The target is a cupin 2 conserved barrel domain-containing protein from Alphaproteobacteria. Its site combines helices, strands and loops, with acidic side chains alongside hydrophobic ones. The binder is a nanobody, numbered sequentially along its chain rather than by an antibody scheme.

Target sequence: MSDNETQRPRFEIFRGADAPTLEECGCMTYEGDAPNLAAMQPRFAEATQARGEYNDVPYRRPGMSLARLWFKSGFPLPLHTHDCECLYYIVAGSVRMGSETLGAGDGFYVGADVPYSYTAGPEGVEILEFRNTDSFNIKVKDKPVEAWEKTVEVMRDASSRWDGENPPVRKMPEKV

Starting nanobody: EVQLVESGGGLVQAGGSLRLSCVASGITYLSYKMAWYRQPPGNERDWVATIKILKWDYADSVKGRFTVSRDNAKNTLYLQMNSLEPEDTATYYCWDAGRDIWGQGTLVTVSS

Predicted complex (target, then binder):
Amino acid sequence: MSDNETQRPRFEIFRGADAPTLEECGCMTYEGDAPNLAAMQPRFAEATQARGEYNDVPYRRPGMSLARLWFKSGFPLPLHTHDCECLYYIVAGSVRMGSETLGAGDGFYVGADVPYSYTAGPEGVEILEFRNTDSFNIKVKDKPVEAWEKTVEVMRDASSRWDGENPPVRKMPEKV
Amino acid sequence: EVQLVESGGGLVQAGGSLRLSCVASGITYLSYKMAWYRQPPGNERDWVATIKILKWDYADSVKGRFTVSRDNAKNTLYLQMNSLEPEDTATYYCWDAGRDIWGQGTLVTVSS
């Protein structure tokens, strides 16, 4: 292992208030080709009535990163892959994955190049994403235009409620 | 060397259309957040459009007339501009948000 400047400090504190966004830190690269999604882009732009996704990256060092994502109610995260493994932990709210509903304290693991998707629950979701790398891709799995049209209508319906919503917050235990 | 090069600008009459391209070189992939800005003659640079995963944002002045898109296989960002107005006259720049790099710009002139 190299002793160069890319090694993590052996101890450090990080502050959530100082966290950059995914785009500010440049840790995620959009890869792959999804021509049907690209063709549907004007439909998504027309349908989306308010902002429903927020993120930041409180920790990013060689071999380790932590991202926080907030999705408002019903946000339809499309089927996609990353080129690294990721451990997800739900802090507040819920997600629906197929027939499963995962709430606060639940999580899931996704290996490199394994497709996954979810829809944010009725109160939205706050989710942590732990990765064993500080740089990774995202590849959206394309689907037929007809299937994207259904996602557009999900986005239209969900986003109509987002103005005025707040992301869910973790409740403090009563005996704290 | 990482570079963004815009093209497709030119002179067009009001009501016309243009498609701008921004080609990246020296990198394998565009950042997931890309944007278009424009600078009208003698004015400051204004935001036009942003593209992410399932998120397309537009300035109010261009909504419904402009469409941002990307082709990752070609490392290219596009701006389709329809129903052009003289007020759209500007130098248009692409921005790779993740790398904080800008292109050199392409001039669009819309005549009345």
């Amino acid at each position: 292992m190299s002793d160069n400047e890319t090694q993590r400090p052996r101890f450090e504190i990080f502050r959530g208030a100082d966290a950059p966004t995914l785009e500010e830190c440049g840790c995620m690269t959009y890869e792959g080709d999804a021509p049907n999604l690209a063709a549907m882009q004007p439909r998504f732009a027309e349908a989306t009535q308010a902002r429903g996704e927020y993120n930041d990256v409180p920790y990013r060092r060689p071999g380790m990163s932590l991202a926080r994502l907030w999705f408002k109610s019903g946000f339809p995260l499309p089927l996609h892959t990353h080129d690294c493994e990721c451990l997800y932990y739900i802090v507040a709210g819920s997600v629906r994955m197929g027939s499963e509903t995962l709430g606060a304290g639940d999580g899931f693991y996704v290996g490199a190049d394994v497709p996954y998707s979810y829809t944010a629950g009725p109160e939205g979701v706050e989710i942590l994403e732990f990765r064993n790398t500080d740089s990774f891709n995202i590849k959206v799995k394309d689907k037929p235009v007809e299937a994207w049209e259904k996602t557009v209508e999900v986005m239209r319906d969900a986003s109509s409620r987002w103005d005025g919503e707040n992301p869910p917050v973790r409740k403090m235990p009563e005996k704290v | 060397e990482v570079q963004l090069v815009e093209s497709g600008g030119g002179l067009v009459q009001a009501g016309g259309s243009l498609r701008l391209s921004c080609v990246a070189s020296g990198i394998t992939y565009l950042s997931y957040k890309m944007a278009w800005y424009r600078q009208p003659p003698g004015n400051e640079r204004d935001w036009v459009a942003t593209i992410k995963i399932l998120k397309w944002d537009y300035a109010d002045s261009v909504k419904g007339r402009f469409t941002v898109s990307r082709d990752n296989a070609k490392n290219t960002l596009y701006l389709q501009m329809n129903s052009l107005e003289p007020e759209d006259t500007a130098t248009y720049y692409c921005w790779d948000a993740g790398r904080d790099i800008w292109g050199q710009g392409t001039l669009v002139t819309v005549s009345s």

All structures and binding outcomes here are computed, not measured. Each design is compared with the baseline, the best design up to that point, beginning with the starting nanobody. Replacements are always in the binder.

Is L54I with D57T, both in CDR2, harmful or helpful?

Result: Helpful, by prediction, and both enter the baseline. Ile54 keeps leucine's contacts with target Pro78 and Met155 and trades Phe44 for Leu37. Thr57 grazes target Gln49, whereas aspartate had no steady partner. Binder Lys55 and Trp56 gain hydrogen bonds to target Ala50 and Gln49, respectively. The branched isoleucine may seat the loop better, but the two replacements share the credit.

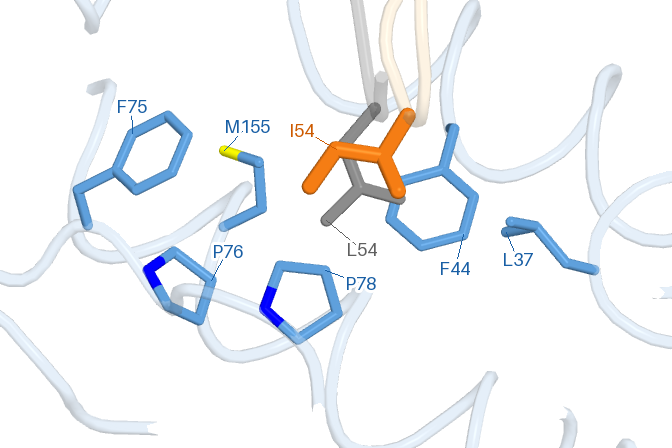
L54I near target Leu37, Phe44, Pro78 and Met155, with the old side chain gray, the new one orange and target residues blue. The close-ups each come from a single predicted structure, whose polar contacts are dashed; the text counts only contacts that most of the models share.

Predict the consequence of Y29H in CDR1 plus I54L in CDR2 for target engagement.

Result: Probably weaker engagement, so the baseline stays. His29 retains tyrosine's contacts with target Thr29 and Glu31 and adds a hydrogen bond to Glu31. Leu54 exchanges target Met155 for Phe44, while binder Trp56 and Tyr58 lose backbone hydrogen bonds to target Gln49. The CDR2 losses may outweigh the gain.

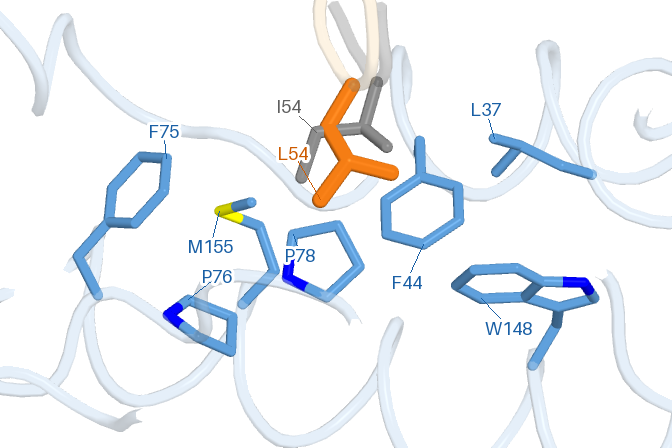
I54L beside target Leu37, Phe44, Pro78 and Met155.

Rate K55L in CDR2: helps, hurts, or neutral?

Result: It is predicted to hurt badly and is dropped. Lys55 hydrogen-bonds to the backbone of target Thr48 and Ala50 and rests against Gln49. Leucine, whose side chain cannot donate hydrogen bonds, lies against target Glu53 and Phe75 instead. Binder Trp56 and Tyr58 lose hydrogen bonds too, suggesting that lysine anchors this stretch of the binder.

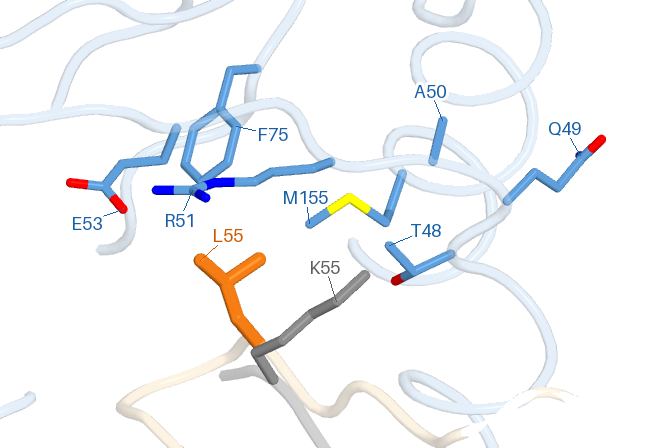
K55L near target Thr48, Gln49, Ala50, Glu53 and Phe75.

Are T28I and Y29H in CDR1, together with I54L, harmful or helpful?

Result: Very harmful in the prediction, and none is kept. Position 28 has no steady contact as threonine or isoleucine. His29 bonds to target Glu31 but leaves Thr29, and Leu54 again swaps Met155 for Phe44. Binder Lys55 and Trp56 lose hydrogen bonds to target Ala50 and Gln49, so a loosened CDR2 may contribute.

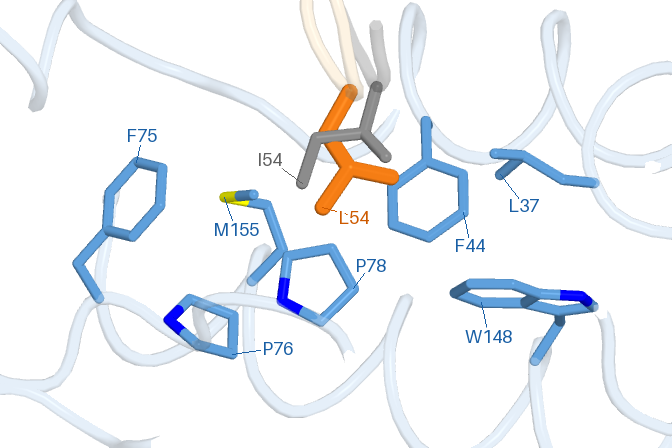
I54L among target Leu37, Phe44, Pro78 and Met155.

Predict the consequence of combining Y29K in CDR1 with I54L and W56F in CDR2.

Result: Probably weaker engagement, leaving the baseline unchanged. Lys29 touches target Glu31 without forming a salt bridge and gives up Thr29. Leu54 adds target Phe44. The smaller Phe56 keeps target Gln41 and Phe44 and gains Ala45, but loses Leu37 and the backbone hydrogen bond to Gln49. Shrinking this aromatic may cost some fit, though its effect is not isolated.

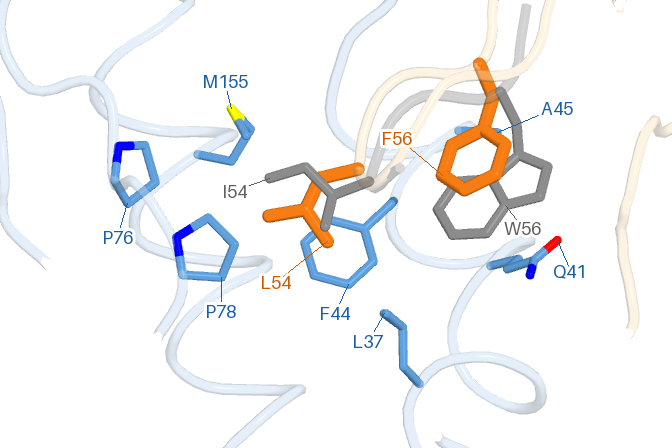
I54L and W56F near target Leu37, Gln41, Phe44 and Ala45.

Rate L30I in CDR1 with Y58F in CDR2: helps, hurts, or neutral?

Result: The pair is predicted to hurt greatly and is discarded. No reliable binding geometry emerges. In the baseline, Leu30 only brushes target Tyr30, while Tyr58 hydrogen-bonds to target Gln41 and, through its backbone, Gln49. Phenylalanine lacks tyrosine's hydroxyl, a plausible but unproven cause.

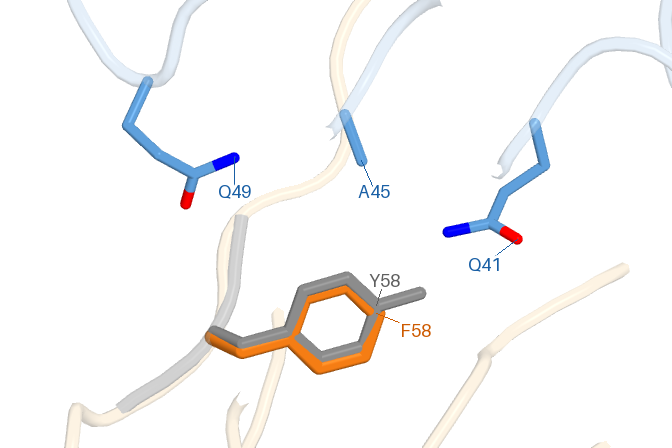
Y58F, laid onto the earlier design's pose, near target Gln41, Ala45 and Gln49.

Is Y32E in CDR1 plus I53T in CDR2 harmful or helpful?

Result: Apparently very harmful to predicted binding, and neither is kept. The model cannot place this binder with confidence. Baseline Tyr32 contacts target Leu22, Glu23, Met28 and Tyr30 and hydrogen-bonds to Glu23, while Ile53 meets target Tyr30 and Ile138. Glutamate could repel Glu23, and threonine offers less hydrophobic surface, so either might be responsible.

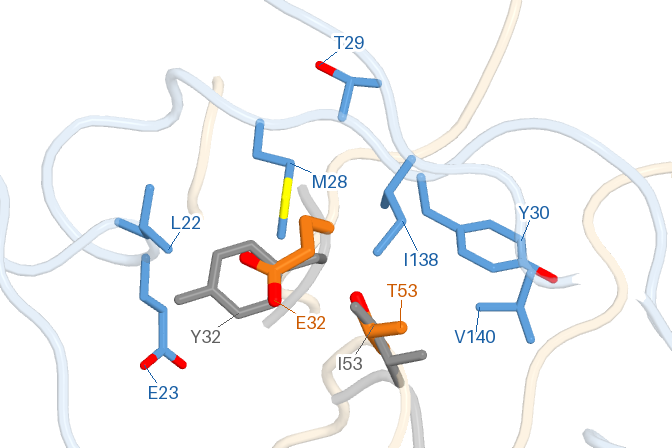
Y32E and I53T near target Leu22, Glu23, Met28, Tyr30 and Ile138.

Predict the consequence of I54L with G98S in CDR3.

Result: Probably much weaker engagement, so the baseline holds. The modelled position is unreliable. In the baseline, Ile54 touches target Leu37, Pro78 and Met155, and Gly98 skims target Glu23, Glu24 and Gly26. Serine could crowd that approach, but its effect cannot be separated from leucine's.

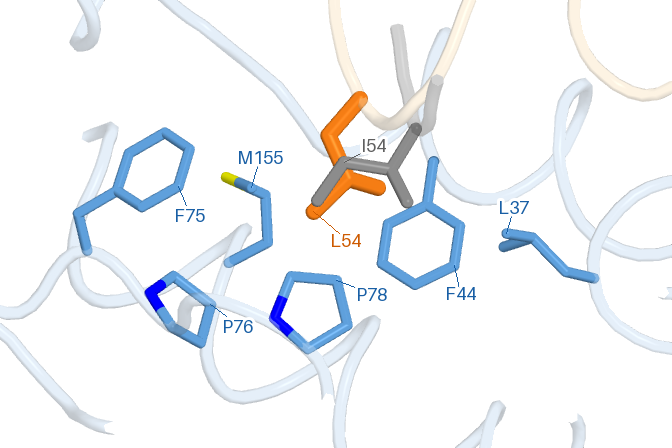
I54L with target Leu37, Pro78 and Met155 nearby.

Rate I54L alone: helps, hurts, or neutral?

Result: It hurts severely in the prediction and is rejected. No dependable arrangement replaces isoleucine's fit against target Leu37, Pro78 and Met155. The two side chains are isomers, so branching presumably matters. However, several earlier designs with Leu54 do settle onto the target, and the contacts do not explain so large a drop.

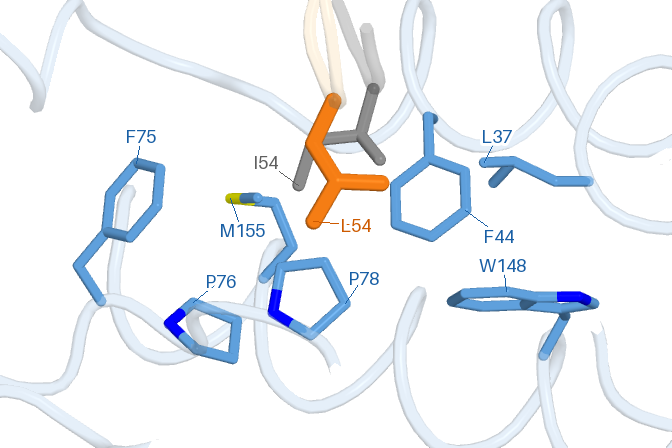
I54L facing target Leu37, Phe44, Pro78 and Met155.

Is I53L in CDR2 harmful or helpful?

Result: Very harmful, as computed, and the baseline keeps isoleucine. Ile53 nestles against target Tyr30 and Ile138, whereas the leucine design cannot be docked confidently. Both leucine here and threonine in the earlier pair fare poorly, suggesting that this spot needs isoleucine's shape as well as its hydrophobicity.

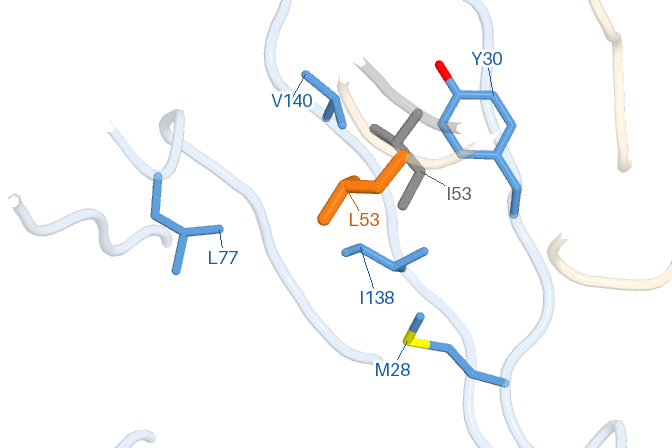
I53L near target Met28, Tyr30, Ile138 and Val140.

Predict the consequence of Y29H, K55R and A97P, one in each CDR.

Result: Probably stronger engagement, and all three join the baseline. His29 adds its hydrogen bond to target Glu31. Arg55 bonds to the backbone of target Gln49 instead of Thr48 and Ala50, and lies along Arg51. Pro97 lightly touches target Glu24 as well as alanine's partner, Glu23.

New backbone-to-backbone hydrogen bonds link binder Leu30 to target Tyr30, binder Tyr32 to target Met28, and binder Gly98 to target Glu23. This strand-like pairing may explain the gain, and proline may steady CDR3, but no single replacement can be credited.

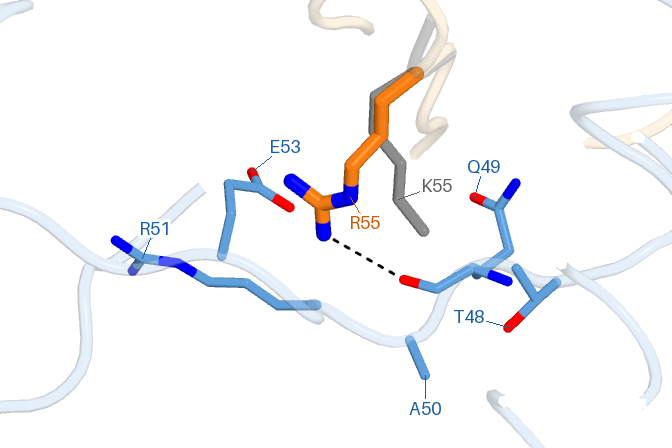
K55R near target Thr48, Gln49, Ala50 and Arg51.

Rate K33A in CDR1: helps, hurts, or neutral?

Result: It is predicted to help, and Ala33 enters the baseline. Lysine forms a salt bridge with target Glu23 in the starting design but merely touches it by this stage. Alanine preserves that contact, and binder Pro97 settles against target Glu24. Removing a long side chain that no longer pairs its charge may let CDR3 approach more closely.

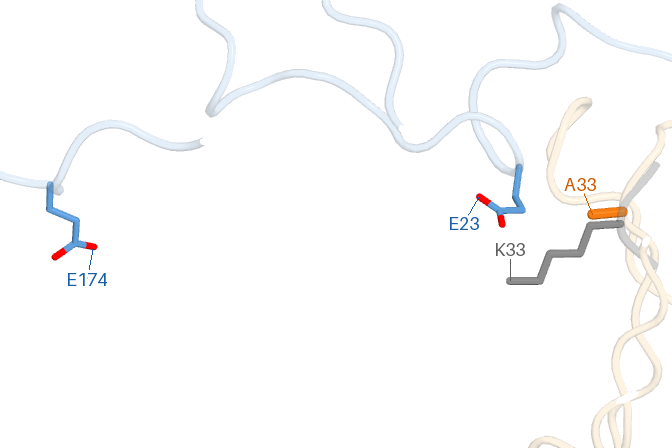
K33A near target Glu23 and Glu174.

Is S31M in CDR1, with K52H and R55W in CDR2, harmful or helpful?

Result: Very harmful to modelled binding, so none is retained. Met31 contacts target Gly26 and Thr29, where serine makes only glancing contact. His52 hydrogen-bonds to target Glu23 but forfeits lysine's salt bridges to Glu23 and Glu53. Trp55 abandons the backbone of target Gln49 for Glu53 and Phe75, much as leucine does. Losing positive charge beside these glutamates is a plausible cost.

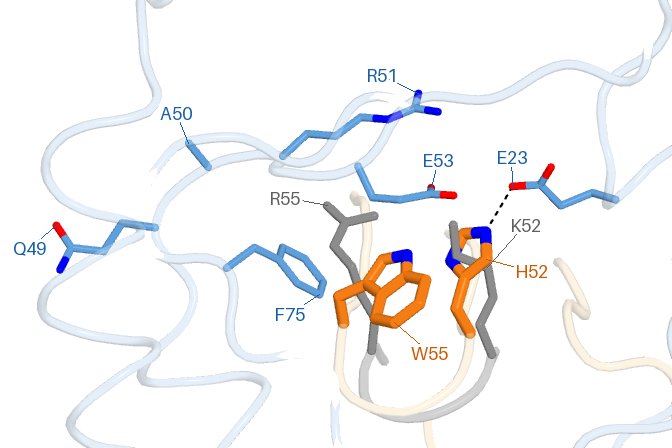
R55W and K52H near target Glu23, Gln49, Glu53 and Phe75.

Predict the consequence of L30W in CDR1 plus I54Y in CDR2.

Result: Probably weaker engagement, and the baseline stands. Trp30 preserves the backbone bond to target Tyr30 without adding contacts. Tyr54 keeps target Leu37 and Pro78 but leaves Phe44 for Val140 and Trp148. Framework residues Thr67 and Ala73 lose their links to target Gln41 and Asp33, so the extra bulk may shift the binder.

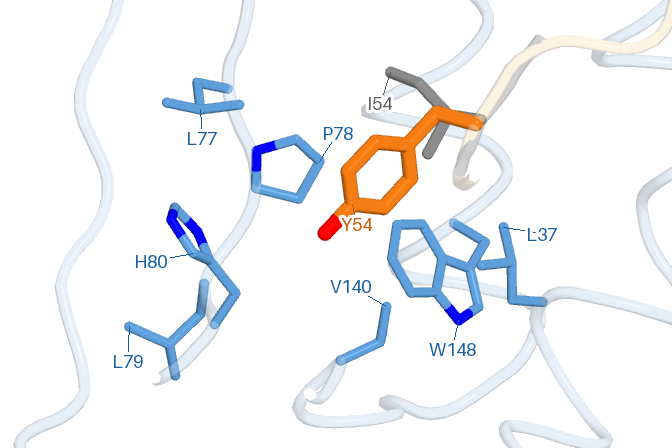
I54Y near target Leu37, Pro78, Val140 and Trp148.

Rate L30I and S31T in CDR1 with R99S in CDR3: helps, hurts, or neutral?

Result: The combination is expected to hurt and is set aside. Ile30 maintains the backbone bond to target Tyr30. Thr31 meets target Gly26 in place of serine's faint contacts, and Ser99 loses arginine's light touch on target Thr29. Binder Pro97 also leaves target Glu24. These small changes do not clearly explain the decline.

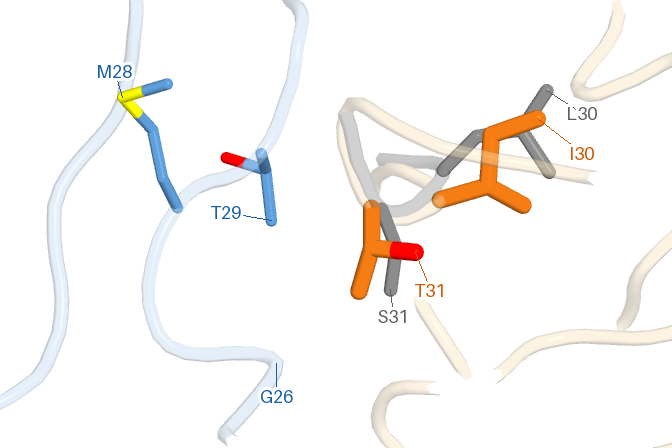
S31T and L30I near target Gly26, Met28 and Thr29.

Is Y32F in CDR1 with R55Y in CDR2 harmful or helpful?

Result: Very harmful, by prediction, and neither is adopted. Phe32 retains the contacts with target Leu22, Glu23 and Met28 but, lacking a hydroxyl, loses the hydrogen bond to Glu23. Tyr55 leaves target Gln49 and Arg51 for Thr48 and Phe75, bonding to the backbone of Gly52. That new bond apparently cannot offset the losses, and either replacement could drive the decline.

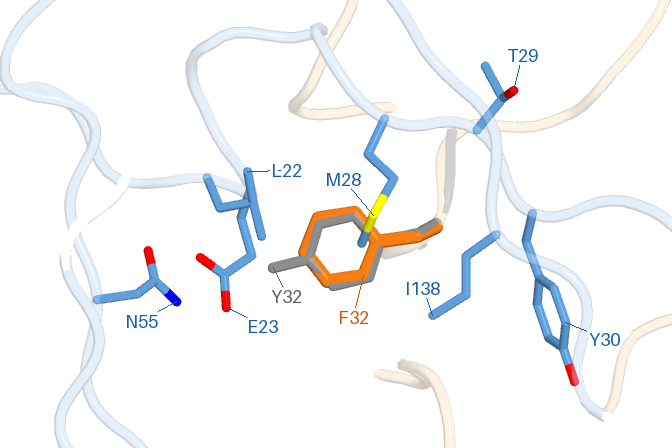
Y32F near target Leu22, Glu23, Met28 and Tyr30.

The best design overall carries Y29H, K33A, L54I, K55R, D57T and A97P. It has a confidently modelled interface and is predicted to bind far better than the starting nanobody.

Final sequence: EVQLVESGGGLVQAGGSLRLSCVASGITHLSYAMAWYRQPPGNERDWVATIKIIRWTYADSVKGRFTVSRDNAKNTLYLQMNSLEPEDTATYYCWDPGRDIWGQGTLVTVSS

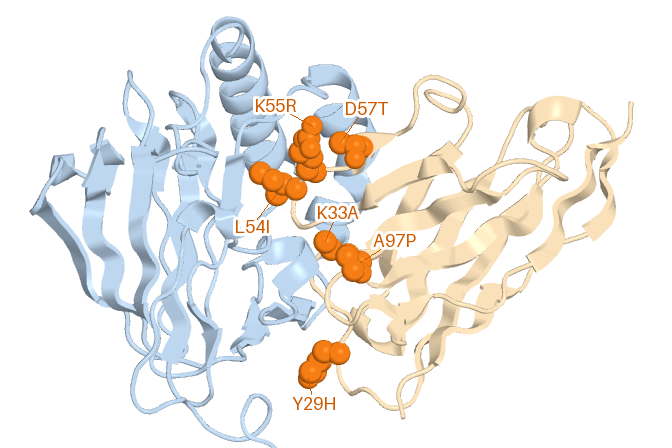
The whole final complex, with the target pale blue, the binder pale orange and side chains that differ from the start as orange spheres.

The predictions favor an interface carried mainly by CDR1 and CDR2, supported by framework and CDR3 contacts. In CDR1, they favor backbone pairing with target Met28 and Tyr30, histidine at 29 to bond with target Glu31, and tyrosine at 32 to cover target Leu22 and Met28 while bonding to Glu23. Position 33 does better as a small alanine than as lysine.

In CDR2, they favor Lys52 for target Glu23 and Glu53, isoleucine at 53 against target Tyr30 and Ile138, and isoleucine at 54 against target Leu37, Phe44 and Pro78. Position 55 suits a long, positively charged hydrogen-bond donor, lysine or arginine, that reaches the target backbone around Gln49. Trp56 covers target Leu37, Gln41 and Phe44, and Tyr58 bonds to Gln41.

The clearest computed warnings are against leucine at 53, 54 or 55, each tested alone. Evidence from combined replacements also discourages aromatics at 55, tyrosine at 54, histidine at 52, phenylalanine at 56, and loss of the tyrosine hydroxyl at 32 or 58.